The surface that the nanobody covers on this NlpC/P60 domain-containing protein from Curtobacterium is assembled from several loops, parts of helices and a strand. It mixes aromatic and aliphatic side chains with polar groups and glycines.

Target sequence: MAPAPSSPSKAAGAISYARGQLGEAYVLGGAGPTTWDCSGLVMMAYSSQGIATGGHNVVWQYNYFKSIGRLVPLSQRQPGDILFYSSNGTASGAYHDSIVTSYGTMVEAARPGVGVVERAIWLPNQLMPYVARPSGSL

Starting nanobody (VHH): QVQLVESGGGLVQPGGSLRLSCVDSRSSLNILYRNWYRQAPGKERELVAALNGSGRAQYADSVKGRFTISRDNAKNTVYLQMRDLKPEDTAVYYCNLVSLDYGGVTPWGQGTQVTVSS

Folding the sequences together gives this model.
């Protein structure tokens, strides 16, 4: 089955990049080549596809995609979308992000001692109500 | 019991300097970011500087090269050194912490006012 137009193929490329880092260590401030934090993995996965993400910081990533009109309701998430976790439901409370790999799964640089993993989406009460779609056609 | 107290603001001329302080009573080792935000009247708060747990700093484009974020672990204090201040830097400045251990962000304090005018 052919993917949707060029945006979906860039989403697949970002997912493939992130999966290439499975098992690598989490280090606060990491952005590759072998150590990662949450937003560093997101940034480099999309940088591999020529797509800017707003910087190496979850808050800047969220606000960047908001500013260019690429936020999508969480319930409509697709592979490649960026999930955001917030302690208070707002961008200033955002503390973690990941890349959706299916409706119920994600790849993330999780935390020290865990590293880059692909897992079920968890902590639904802390998910922001929007995901970012970096490869969207807007 | 999270207490963040901002200080060091004031009135300065364009081109002046200020150093803001934020005393952080938390001692968690899993701090993802130590942040400085600012908010001008009628505007949303914006993140201007962030220091990650490894000590690497990032800045908003509007302040890059002029602001420096740092921290003193012994004093539990995060600093924002502001140089070459401009009228558009006028705002209330706030700090916060983001912690992986709690999945949380510290509540906003009162902030410290910075006013840049001739």
């Amino acid at each position: 089955m052919a993917p949707a137009p060029s945006s979906p193929s860039k989403a697949a490329g970002a997912i493939s990049y992130a999966r290439g880092q499975l098992g690598e260590a989490y280090v606060l401030g990491g952005a590759g080549p072998t150590t990662w934090d949450c937003s560093g993995l997101v940034m480099m996965a999309y940088s591999s596809q020529g797509i800017a993400t707003g910087g190496h910081n979850v808050v800047w990533q969220y606000n960047y995609f908001k500013s260019i009109g690429r936020l999508v309701p969480l319930s409509q998430r697709q592979p490649g979308d960026i999930l955001f976790y917030s302690s208070n439901g707002t961008a200033s409370g955002a503390y973690h992000d990941s890349i959706v790999t299916s409706y119920g799964t994600m790849v993330e640089a999780a935390r020290p001692g865990v590293g880059v993993v692909e897992r079920a989406i968890w902590l639904p009460n802390q998910l922001m109500p929007y995901v970012a779609r970096p490869s969207g056609s807007l | 019991q999270v207490q963040l107290v901002e200080s060091g603001g004031g009135l300065v001329q364009p081109g002046g300097s200020l150093r803001l302080s934020c005393v952080d009573s938390r001692s968690s080792l899993n701090i993802l970011y130590r942040n400085w935000y600012r908010q001008a009247p009628g505007k949303e708060r914006e993140l201007v500087a962030a220091l990650n747990g490894s000590g690497r700093a990032q800045y908003a484009d509007s302040v890059k090269g002029r602001f420096t974020i740092s921290r003193d672990n012994a004093k539990n204090t995060v600093y924002l050194q502001m140089r070459d201040l401009k009228p558009e830097d006028t705002a209330v400045y706030y700090c916060n912490l983001v912690s992986l251990d709690y999945g949380g962000v510290t509540p906003w304090g009162q902030g410290t006012q910075v006013t840049v005018s001739s």

All structures here are computed, and each mutation's effect comes from comparing predicted interfaces, with nothing measured. Residues are numbered sequentially along each chain, without an antibody numbering scheme. Mutations are always in the binder, and each mutant is compared with the working design, the best so far. Initially this is the starting nanobody, which cannot be placed on the target with confidence.

## Position 53

G53W, in CDR2, lowers predicted affinity. It exchanges a flexible glycine for the largest side chain, but neither version docks reliably, so contacts cannot explain the difference.

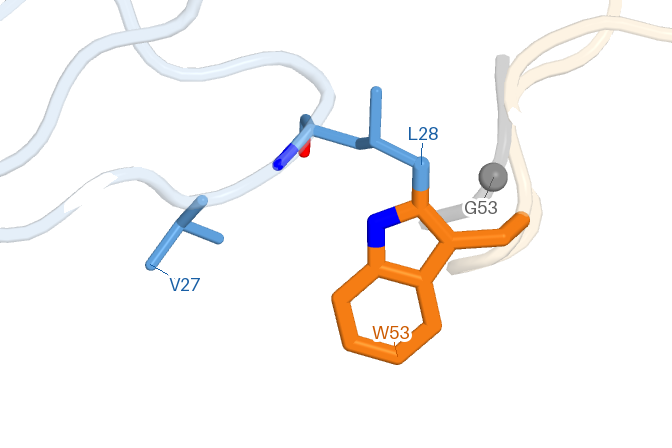
G53W near target Val27 and Leu28, with the old side chain gray, the new one orange and target residues blue. The close-ups each come from a single predicted structure, whose polar contacts are dashed; some don't hold up in repeat predictions, and the text doesn't count them.

## Position 100

The CDR3 mutant L100F scores below the working design. An aromatic ring replaces a branched aliphatic chain, and the binder's placement remains too uncertain to interpret.

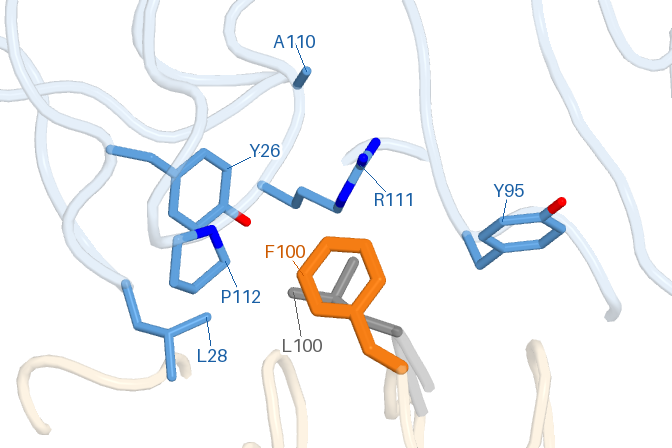
L100F with target Tyr26, Leu28, Tyr95 and Pro112.

## Position 33

With Y33F in CDR1, the nanobody is predicted to bind worse. The mutation removes a hydroxyl that could form hydrogen bonds, although no dependable pose shows a partner at this stage.

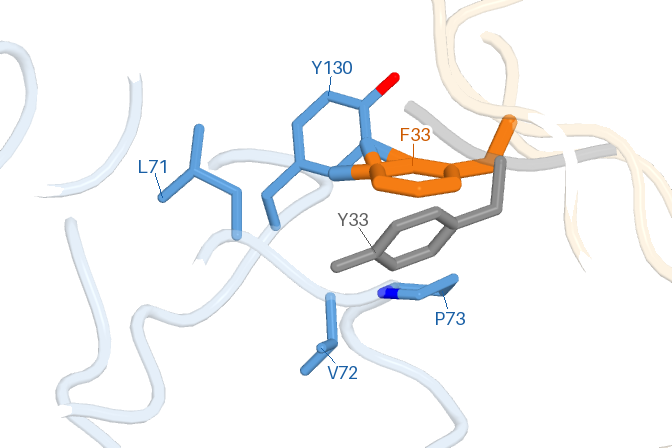
Y33F, with the old binder laid onto the new pose, near target Leu71, Val72, Pro73 and Tyr130.

## Position 103

G103M, in CDR3, increases predicted affinity. A credible pose now emerges, with Met103 lying against target Tyr95. Methionine's flexible, nonpolar chain suits an aromatic surface and plausibly supplies an anchor that glycine cannot. This mutant becomes the working design.

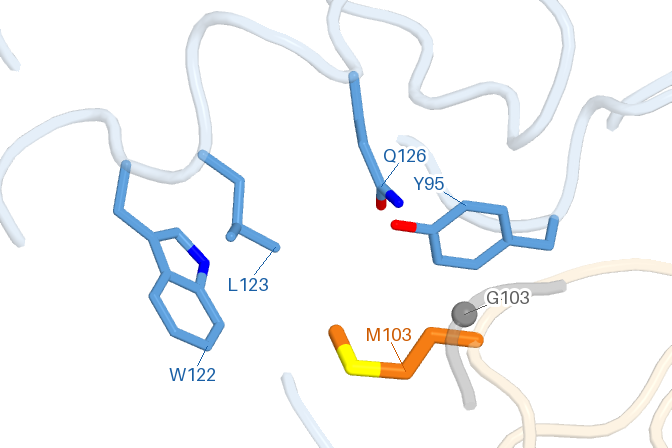
G103M with target Tyr95, Trp122, Leu123 and Gln126.

## Positions 31 and 52

Combining I31E in CDR1 with N52Q in CDR2 makes predicted affinity much lower. Beforehand, Ile31 grazes target Leu28, and Asn52 lightly contacts target Gly29 and His56. Afterward the pose is unreliable. The new charge, the longer amide or both could be responsible.

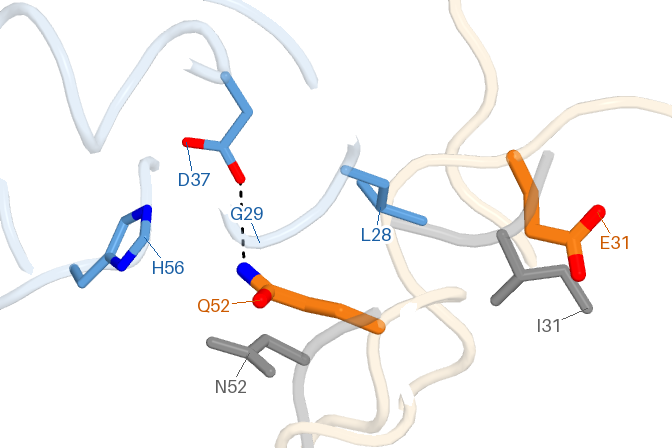
I31E and N52Q with target Leu28, Gly29, Asp37 and His56.

## Position 50

The CDR2 mutant A50D scores far below the working design. Ala50 rests against target Trp60, whereas the aspartate version has no trustworthy placement. Burying a carboxylate against the indole ring would probably cost too much in lost hydration.

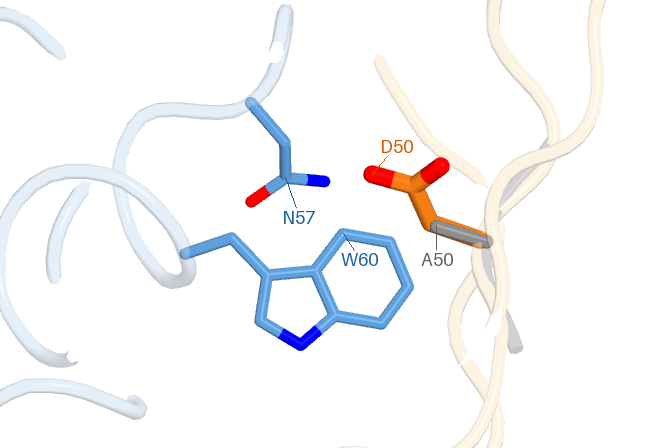
A50D, laid onto the earlier design's pose, with target Asn57 and Trp60.

## Position 58

Predicted affinity decreases sharply with Q58F in CDR2. Gln58 hydrogen-bonds to the backbone of target His56 and packs against target Trp60. Phenylalanine is bulkier and has no polar group for such a bond, which may explain why a clear pose disappears.

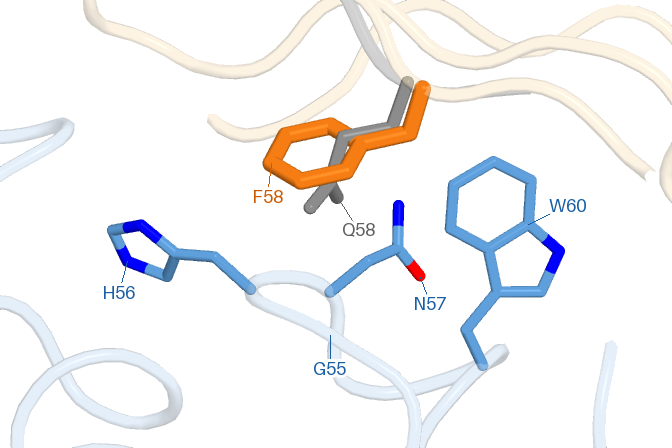
Q58F with target Gly55, His56, Asn57 and Trp60.

## Position 59

Y59M, in CDR2, leaves predicted affinity about the same. Both side chains only skim target Trp60, suggesting that the tyrosine ring contributes little. The working design keeps Tyr59.

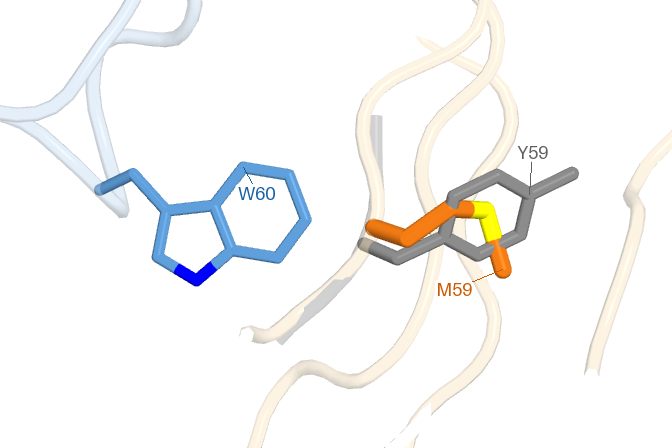
Y59M beside target Trp60.

## Position 104

G104S, in CDR3, scores roughly level with the working design and is not adopted. Serine, like glycine, makes marginal contact with target Ser87 and Tyr95. Binder Leu100 loses its packing on target Pro112, with no evident net cost.

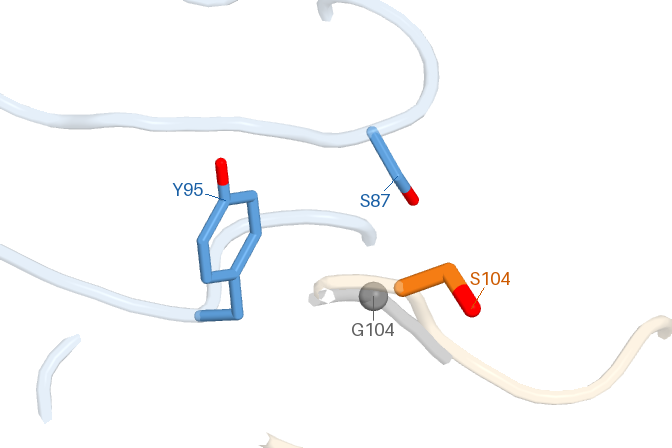
G104S with target Ser87 and Tyr95.

## Position 54

Predicted affinity is higher with S54D in CDR2. Ser54 brushes target Leu28 and Gly29, while Asp54 settles against Gly29. Nearby, binder Asn52 gains a hydrogen bond to the backbone of target His56, and binder Arg56 gains bonds to target His56 and the Gly29 backbone. The aspartate may therefore act indirectly, organizing its loop so that its neighbors can bond. S54D joins the working design.

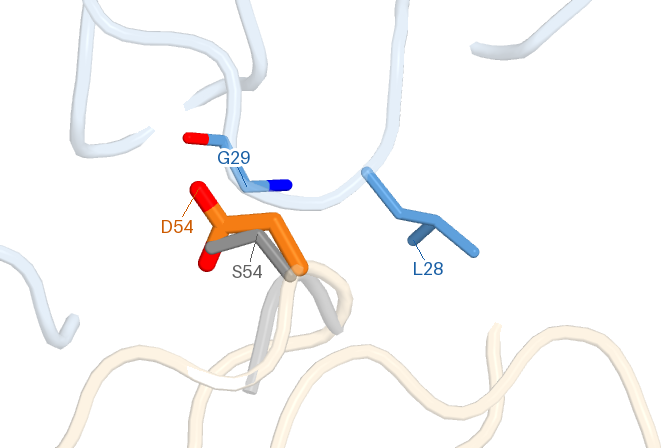
S54D with target Leu28 and Gly29.

## Position 98

The CDR3 mutant V98Q is predicted to bind much worse. Valine packs against target Tyr95, but with glutamine the binder no longer docks convincingly. A longer, polar side chain seems poorly matched to this nonpolar contact.

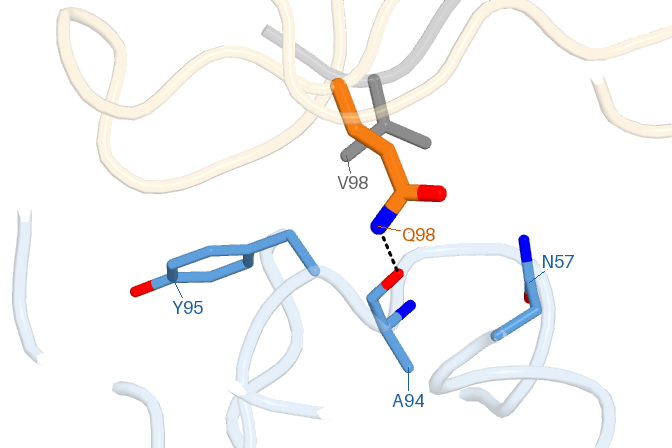
V98Q with target Asn57, Ala94 and Tyr95.

## Position 103 again

M103I decreases predicted affinity. Where methionine packs against target Tyr95, isoleucine only grazes that ring and target Gln126. Binder Ala50 and Gln58 also lose packing on target Trp60 and His56, respectively, although Gln58 gains a hydrogen bond to the backbone of target Gly54. Isoleucine's shorter, branched chain probably lacks the necessary reach.

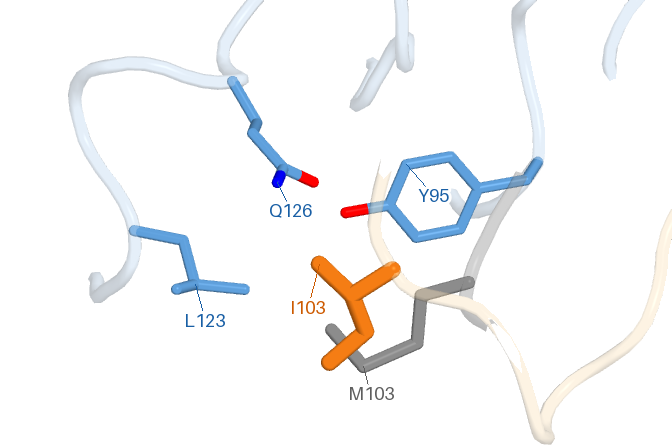
M103I with target Tyr95, Leu123 and Gln126.

## Positions 54 and 58

The CDR2 double mutant D54N and Q58E scores below the working design. Both new residues keep their predecessors' contacts, and binder Asn52 gains packing on target Gly29. However, the hydrogen bonds that appeared with S54D vanish. This fits an organizing role for Asp54, but the added charge at position 58 could also be responsible.

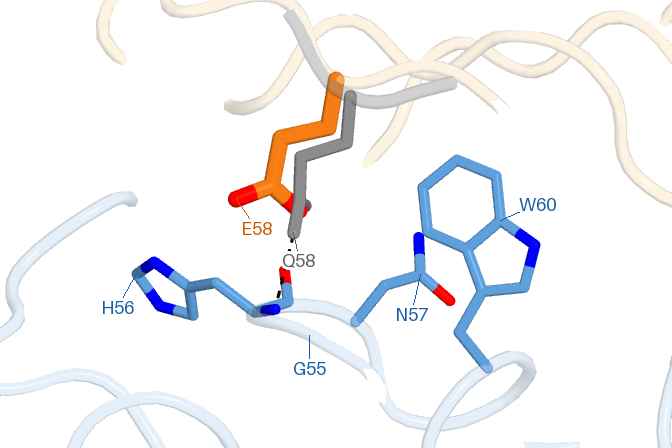
Q58E with target Gly55, His56, Asn57 and Trp60.

## Positions 100 and 103

Together, L100Y and M103G make predicted affinity far lower. Leu100 packs against target Tyr26, Leu28 and Pro112, and tyrosine keeps only the latter two. Gly103 loses methionine's contact with target Tyr95 and finds no lasting replacement. Both CDR3 anchors are altered, so their shares of the loss cannot be separated.

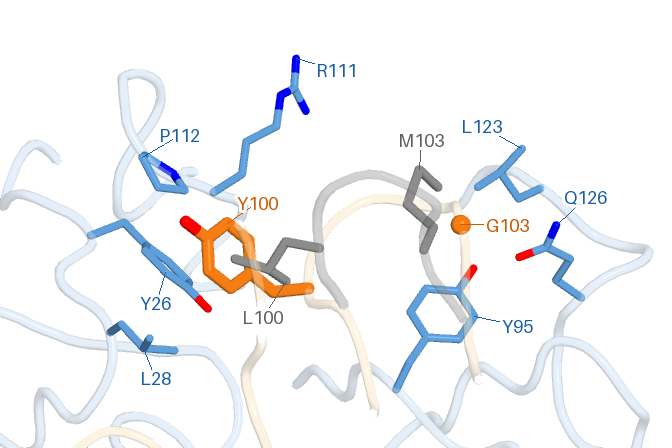
L100Y and M103G with target Tyr26, Leu28, Tyr95 and Pro112.

## Position 100 again

With L100T alone, the nanobody is predicted to bind far worse, and its pose becomes uncertain. Threonine is smaller and more polar than leucine, and presumably covers the nonpolar patch of target Tyr26, Leu28 and Pro112 poorly.

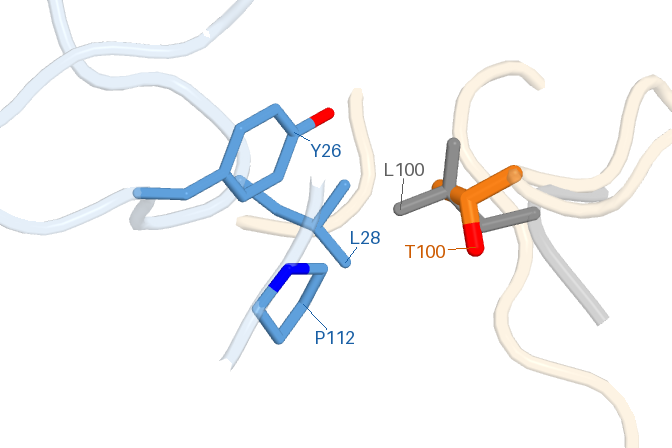
L100T with target Tyr26, Leu28 and Pro112.

## Positions 59 and 100

Pairing Y59S with L100I increases predicted affinity greatly. Ser59 skims target Trp60 as tyrosine did, and Ile100 keeps leucine's partners, target Tyr26, Leu28 and Pro112. The contacts thus leave the gain unexplained. Isoleucine may fit more snugly, or removing the tyrosine ring may help, but neither mutation is tested alone. Both enter the working design.

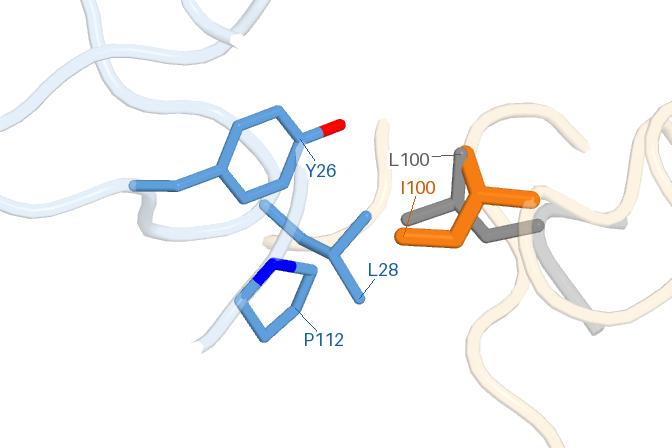
L100I with target Tyr26, Leu28 and Pro112.

## Another side chain at 103

Predicted affinity is lower with M103Y. Tyrosine still packs against target Tyr95, and binder Gln58 gains a hydrogen bond to the backbone of target Gly54. However, binder Asn52 loses its hydrogen bonds to target His56, and the binder's Leu47 backbone loses its bond to target Trp60. The rigid ring may shift the whole nanobody.

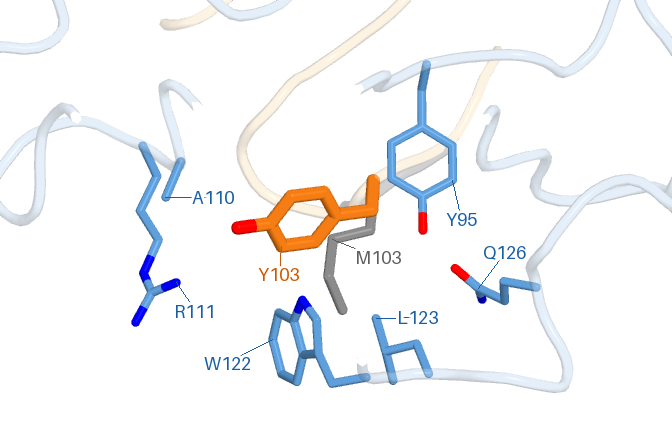
M103Y with target Tyr95, Trp122, Leu123 and Gln126.

## Position 104 again

G104H scores far below the working design. Glycine's light contacts with target Ser87 and Tyr95 disappear, and histidine finds no steady partner. The salt bridge from binder Glu44 to target Lys66 is lost, as are hydrogen bonds from binder Leu47 to target Trp60 and binder Arg56 to target His56. Binder Gln58 again gains a bond to the target's Gly54 backbone. Since serine was tolerated earlier, histidine's bulk is a plausible cause.

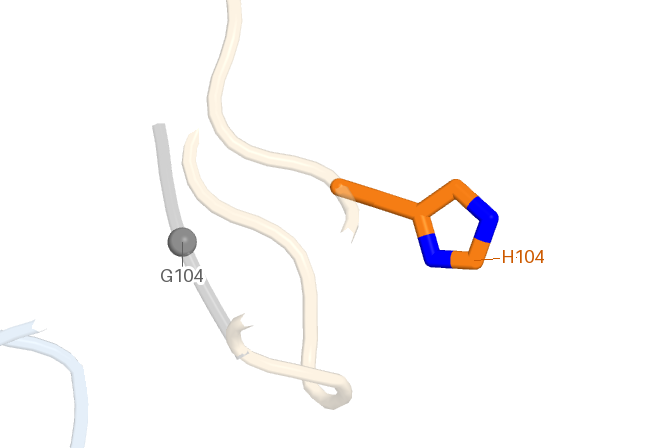
G104H, with the old binder laid onto the new pose and no target residue close enough to be drawn.

## What the target asks of a binder

The best design overall carries S54D, Y59S, L100I and G103M. It is predicted to bind far better than the starting nanobody, with moderate confidence in the modelled interface.

Final sequence: QVQLVESGGGLVQPGGSLRLSCVDSRSSLNILYRNWYRQAPGKERELVAALNGDGRAQSADSVKGRFTISRDNAKNTVYLQMRDLKPEDTAVYYCNLVSIDYMGVTPWGQGTQVTVSS

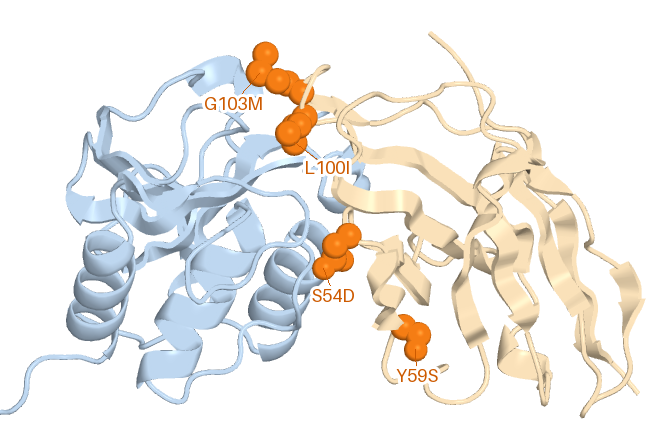
The final complex, with the target pale blue, the binder pale orange and side chains that differ from the start shown as orange spheres.

The predictions favor nonpolar anchors in CDR3. Binder Val98 and the flexible Met103 cover target Tyr95, while Ile100 presents a branched aliphatic chain to target Tyr26, Leu28 and Pro112.

In CDR2, they favor a small nonpolar residue at 50 against target Trp60, and glutamine at 58, which can both pack and hydrogen-bond. Asp54 appears to support the bonds from binder Asn52 and Arg56 around target Gly29 and His56. Serine at 59 is favored in combination with Ile100.

In CDR1, Tyr33 hydrogen-bonds to target Ser39 and the Val58 backbone, suggesting a use for its hydroxyl, and Leu32 packs against target Leu28 and Asp37. The framework contributes contacts that were not tested by mutation: binder Leu47 and Ala60 meet target Trp60, binder Tyr37 and Trp108 meet target Ser92, and binder Glu44 pairs with target Lys66.

The predictions argue against charge at binder position 50, polar replacements at 98 and 100, the aromatic rings tried at 53, 58, 100 and 103, short side chains at 103, and bulk at 104.